# Designing a minibinder for a Delepquintavirus DUF3310 protein

The target is a DUF3310 domain-containing protein from Delepquintavirus, possibly just one domain of it. Its site is a mostly helical surface, approached by an 89-residue helical minibinder.

Target sequence: MSLDSSTTGQVIDPDGVDHPKHYNVHPSGVETIEVIRHLPYDLGAAFKYVVRWREKDGKKDLHKALWYLEDLKKHKFLVYPSHYAGRVFLLVTSHQNTAADADEADFYRAVLGYMHGGKRNVEQMIEAVKKLIDKA

Starting binder: MNFLAQAHNPDLSPGQRAEIARLLLRFFDTELDIVGAETQIDNLEDALEEGEPGDPEARRRRIATLRSQIRRLEAIRRDYRARMLAAAA

The predicted pose of the binder on its target:
């Protein structure tokens, strides 16, 4: 995918129903669904809840994310995403990382490691979410 | 500096925004390569710590190679960052 100034990140249907704020928080026009579609279901759900927790259900969203990560841990599938999926992940999370605290940033880094076949990365995701819960 | 925001900054020229956007994609590719190499090192270190079957000296040599690759990639990442800063000036 080529990034240029005239078409960067705009994939919004102006006539349709606007995306909810907690799903469309990125100025590039790239939405969280563009990341989630490349992830196993449990990880995609956890990612969704971590991205939106401050703007919607707070601590409840973090507990939902934790439930899905514990389920993912039992699943033991490895993910080998395309290079494109990694670029989309970084594009979407770069804005979030600018606003996120260190524990949320740790979660995003752990997801990237998981996408590269990291064996410890689900436990690292769980630890990051637990730290967010403890201070939420 | 938030380079994604600079790629959309109306105070920059269209040429500056396009150059920052182009460099940012290359910066992201470099970040992915670093994460990949770091992840392989973590898996190899776990295998050494747990005594997994195989050749532990081959694992240590692979770790050294990956660390050298990371040092090169970190230099490339610094260059892309510097070029994005210059393009935004």

The site includes the target's H83, R87, L90 and L91, along with R109, L112, H116 and the stretch running to R120. Every structure and binding verdict here comes from computation, not experiment. Each mutant is compared with the parent, meaning the best design so far. Edits always refer to the binder.

## 1. V35->D

Q: Is V35->D predicted to be beneficial, detrimental or neutral?

A: Highly detrimental. V35, on the binder's second helix, rests against the target's L112 and H116. With aspartate there, no reliable pose emerges, probably because burying a charge beside a leucine is costly.

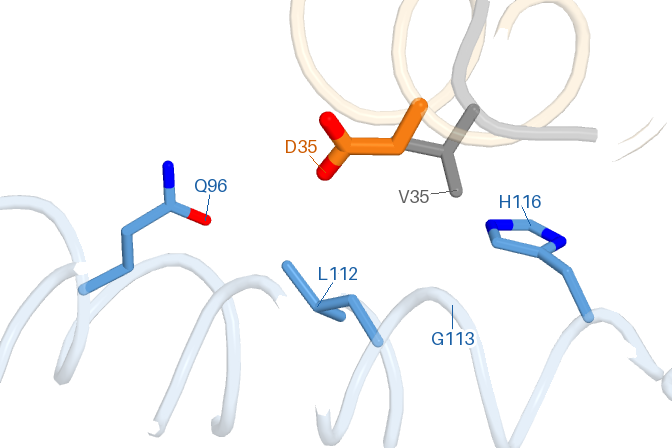
V35->D near the target's L112, G113 and H116, with the old side chain gray, the new one orange and target residues blue. These views use one predicted model apiece and draw its polar contacts as dashes; only those that persist from model to model count as bonds in the text.

## 2. L4->A + A7->I + E19->R

Q: Does L4->A + A7->I + E19->R damage predicted binding?

A: It doesn't; binding improves, and this mutant becomes the parent. On the first helix, L4 leans on the target's S28 and L91, whereas alanine only grazes L91 and S94. Positions 7 and 19 make no lasting target contact before or after, and the binder's D42 stops packing against R120. These contacts explain little, and no single edit can take the credit.

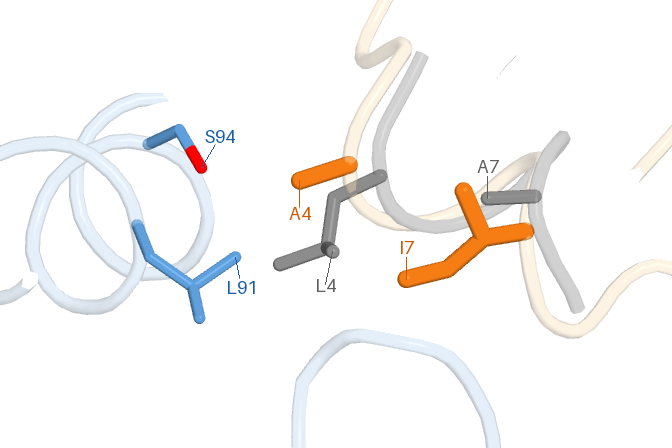
L4->A + A7->I near the target's L91 and S94, with the old binder overlaid on the new pose.

## 3. I34->V

Q: Does I34->V bring stronger predicted binding than the parent's?

A: No; the two are about equal, so the parent stays. Either side chain only brushes the target's R109, suggesting that this second-helix position contributes little. Neighboring V35 loses its R109 contact at no evident cost.

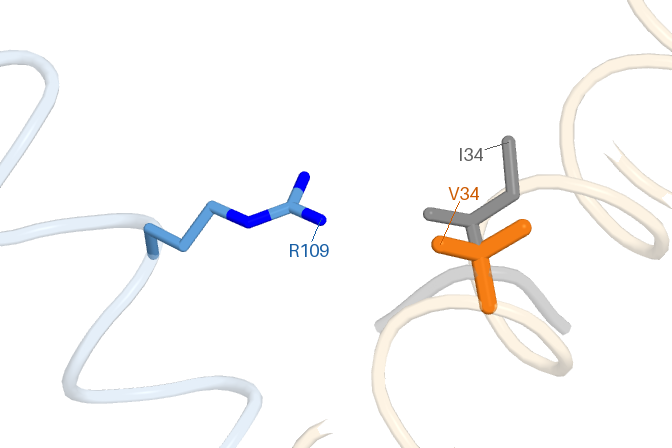
I34->V beside the target's R109.

## 4. N2->S + R26->L + V35->D

Q: With N2->S + R26->L + V35->D swapped in, is the binder expected to hold on differently?

A: Yes, it holds less well. D35 keeps contact with the target's L112 and H116 and hydrogen-bonds to H116 and the G113 backbone, but leaves R109. The binder's E31 and E38 lose their salt bridges to R109, and E31 also leaves L90. Loop residue 2 gives up a hydrogen bond to the S94 backbone, while position 26 stays off the target. Aspartate is the likely culprit, given its effect alone.

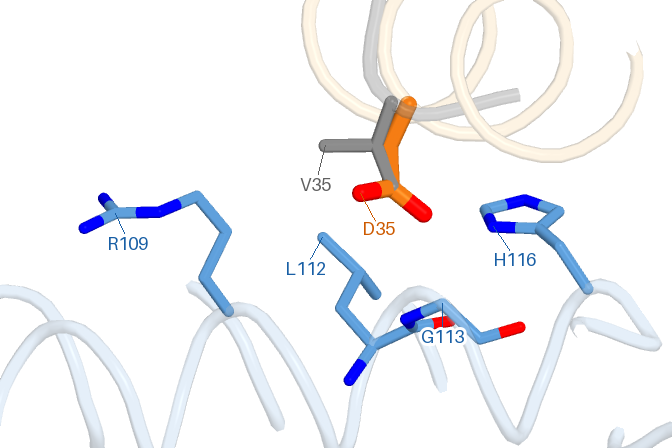
V35->D among the target's R109, L112, G113 and H116.

## 5. A5->G + F28->M + E38->I

Q: Which label fits A5->G + F28->M + E38->I in the prediction: beneficial, detrimental or neutral?

A: Detrimental. On the second helix, methionine keeps F28's contacts with the target's L90 and L91 and adds R87, but isoleucine cannot replace E38's salt bridge to R109. The binder's V35 also leaves R109. Position 5 has no stable contact either way, though glycine may loosen the first helix. Any of these edits could contribute.

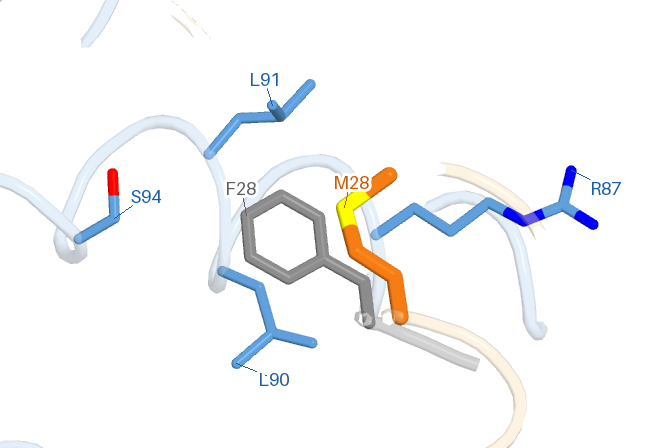
F28->M beside the target's R87, L90 and L91.

## 6. F28->D

Q: Does F28->D harm modelled binding?

A: It does, severely. Phenylalanine covers the target's L90 and L91, while aspartate reaches only L90, and the pose shifts. A short, charged side chain appears to be a poor substitute for a broad ring on this greasy patch.

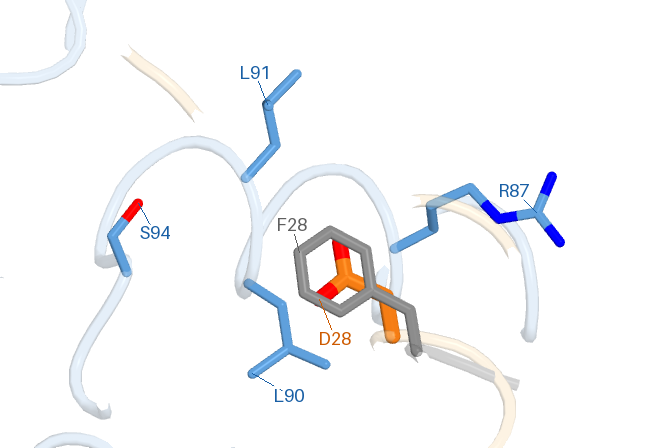
F28->D beside the target's R87, L90 and L91.

## 7. A5->V

Q: Is A5->V predicted to strengthen binding?

A: No; it roughly matches the parent and is not kept. Valine reaches the target's H95, which alanine does not. Meanwhile the binder's V35 and the like-charged R77 both lose contact with R109. These changes may be minor, or may cancel.

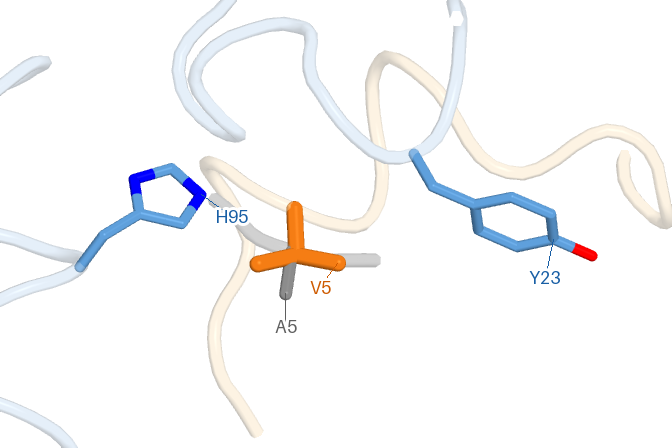
A5->V near the target's Y23 and H95.

## 8. A4->G + R26->V + I34->T

Q: If we swap in A4->G + R26->V + I34->T, does the predicted grip change?

A: Yes, it weakens. Position 4 still skims the target's L91 and S94, now also H95. Position 34 still brushes R109, position 26 stays clear, and V35 loses R109. Such small changes hardly explain the result, but all three new residues favor helices less than those they replace, which may matter.

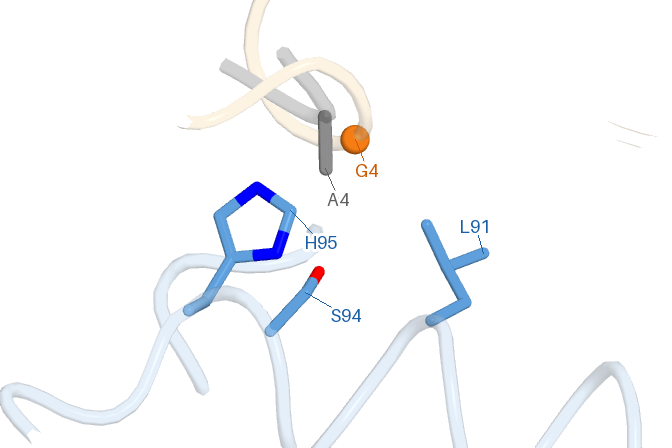
A4->G near the target's L91, S94 and H95.

## 9. A4->L + A18->S + E38->L

Q: Is the computed effect of A4->L + A18->S + E38->L beneficial, detrimental or neutral?

A: Detrimental. Restoring L4 recovers its contacts with the target's S28 and L91, but the pose moves, L38 cannot form the salt bridge to R109, and V35 leaves that arginine too. Position 18 stays out of the interface. Both the bulk at 4 and the missing charge at 38 are plausible causes.

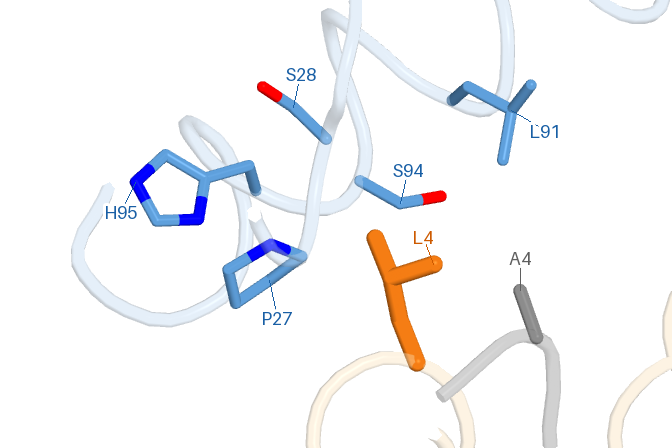
A4->L near the target's S28, L91, S94 and H95.

## 10. L25->W

Q: Is L25->W expected to damage binding?

A: It isn't; binding is about steady, and the parent stays. From the second helix, leucine just reaches the target's R87, while tryptophan lies against it. Aromatic rings often pair well with arginine, but this added contact brings no clear gain.

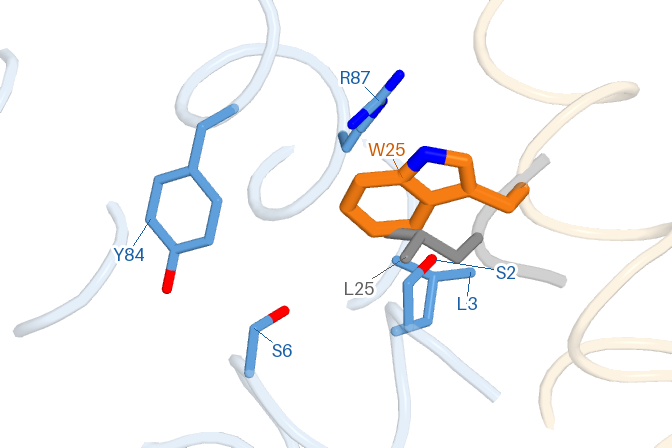
L25->W near the target's L3, Y84 and R87.

## 11. T39->A

Q: Does T39->A give stronger modelled binding than the parent's?

A: Yes, and it becomes the new parent. T39 presses against the target's H116, whereas alanine only grazes G113, H116 and G118. The binder's V35 loses R109 and H116, but D42 and E45 gain salt bridges to R120. A smaller, helix-friendly residue may let the second helix settle so that these acids reach the arginine.

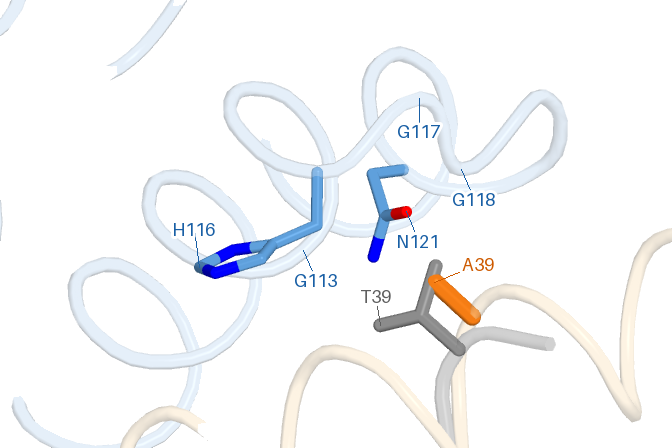
T39->A near the target's G113, H116, G117 and G118.

## 12. V35->T

Q: With V35->T in place, is the binder predicted to hold the target any differently?

A: Yes, far more weakly. Threonine keeps valine's contact with the target's L112 and even adds H116, so lost contacts are not the explanation. The two residues have nearly the same shape, which points to the cost of burying a hydroxyl in place of a methyl.

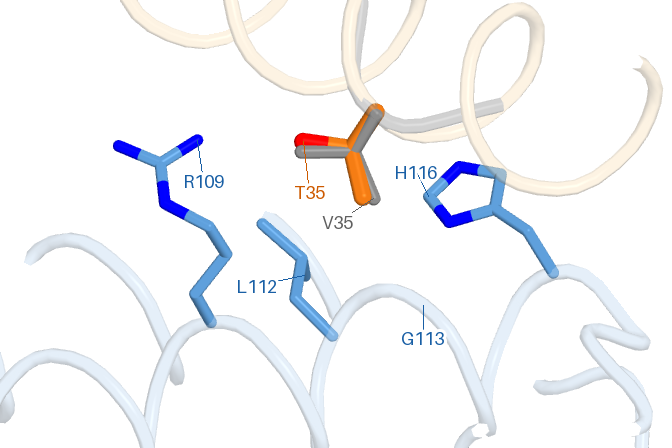
V35->T among the target's R109, L112, G113 and H116.

## 13. N2->K + A4->Y + E38->Y

Q: Does the prediction make N2->K + A4->Y + E38->Y beneficial, detrimental or neutral?

A: Strongly detrimental. Y4 turns light contact with the target's L91, S94 and H95 into firm packing and hydrogen-bonds to H95. However, K2 loses the hydrogen bond to the S94 backbone, E31 and position 38 lose their salt bridges to R109, and D42 and E45 loosen their hold on R120. These losses may outweigh the tyrosine's new contacts, though the edits cannot be separated.

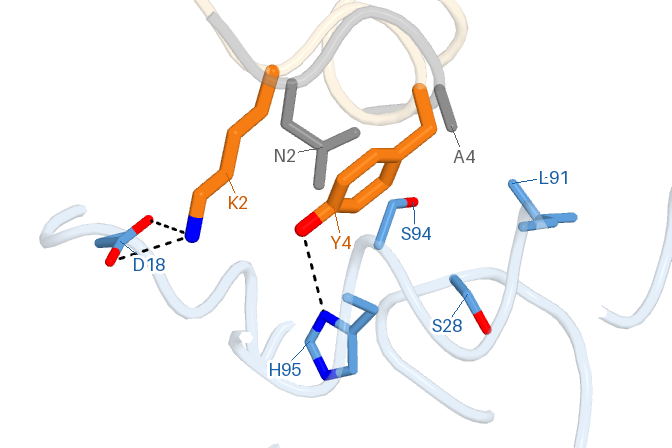
A4->Y + N2->K near the target's L91, S94 and H95, with the old binder overlaid on the new pose.

## 14. A4->K + F28->Q + E38->M

Q: Does A4->K + F28->Q + E38->M hurt predicted binding?

A: It does, badly, leaving no dependable pose. The edits put a charge beside the target's L91, replace the ring covering R87, L90 and L91 with a polar amide, and remove an acid paired with R109. Each could plausibly contribute.

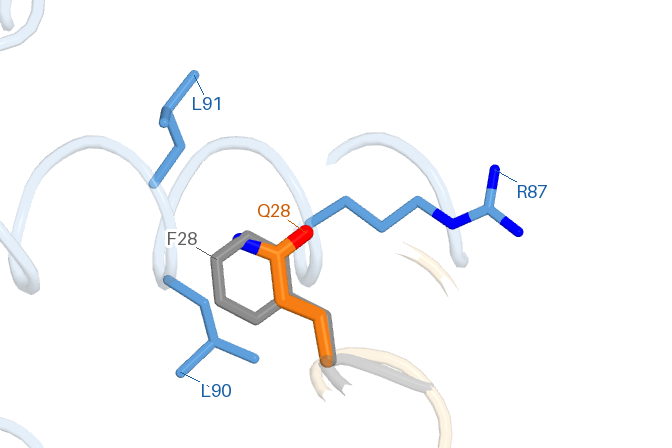
F28->Q near the target's R87, L90 and L91, with the mutant overlaid on the parent's pose.

## 15. V35->I

Q: Is V35->I expected to bind more strongly than the parent?

A: Yes, and it takes over as parent. Isoleucine keeps the contact with the target's L112 and extends to R109, while the binder's D29 gains packing against H83. The extra carbon probably fills the space better while keeping it nonpolar.

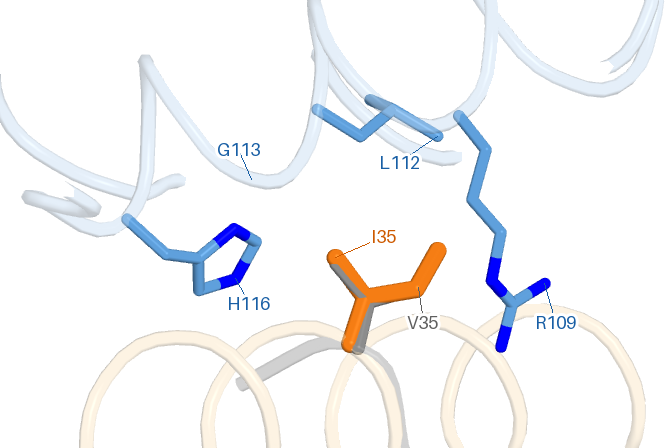
V35->I among the target's R109, L112, G113 and H116.

## 16. F28->I

Q: If we swap in F28->I, does the modelled hold change?

A: Yes, it weakens sharply. Isoleucine touches the same target residues, R87, L90 and L91, but its neighbors rearrange. The binder's L32 leaves H83 and L112 for R87, and D29 trades packing against H83 for a hydrogen bond. Being hydrophobic seems insufficient here; the ring's size and flat shape probably matter.

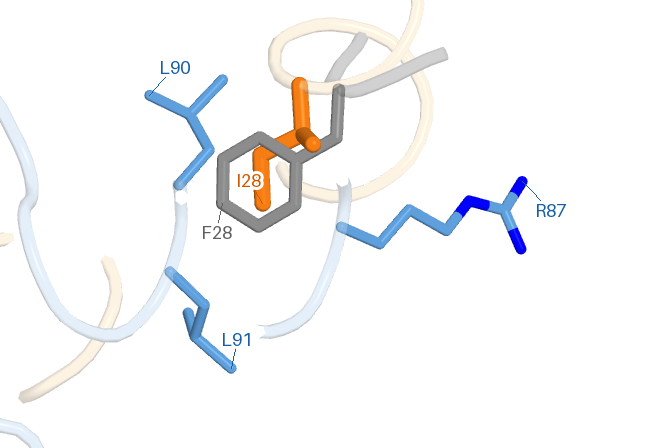
F28->I beside the target's R87, L90 and L91.

## What the target wants

The best design overall is mutant 15, carrying L4->A + A7->I + E19->R + V35->I + T39->A. It has a confidently modelled interface and is predicted to bind far better than the starting design.

Final binder: MNFAAQIHNPDLSPGQRARIARLLLRFFDTELDIIGAEAQIDNLEDALEEGEPGDPEARRRRIATLRSQIRRLEAIRRDYRARMLAAAA

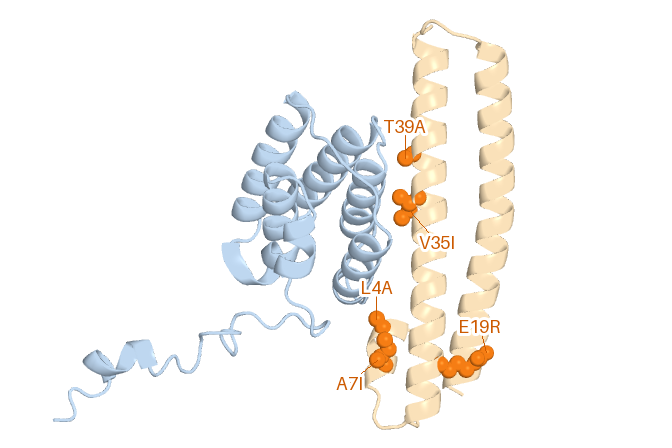
The final complex, with the target pale blue, the binder pale orange and side chains that differ from the start as orange spheres.

The predictions favor an interface carried by the binder's second helix, with a nonpolar center. They favor phenylalanine at 28, over the target's R87, L90 and L91, and isoleucine at 35, against R109 and L112. Between them, L32 contacts H83, G86, L90, L112 and H116. Small alanine is preferred to threonine at 39.

Around that center, the binder's acids meet the target's arginines: D29 pairs with R87, E31 and E38 with R109, and D42, E45 and D46 with R120. D33 hydrogen-bonds to H83, and N43 to the backbone of G117 and K119. Of these polar residues only E38 is edited, always alongside other edits and always with weaker predicted binding.

The predictions argue against polar or charged side chains at 35, losing the ring at 28 and, less certainly, removing the acid at 38. Extra bulk at 5 or 25 adds contact without a clear predicted benefit.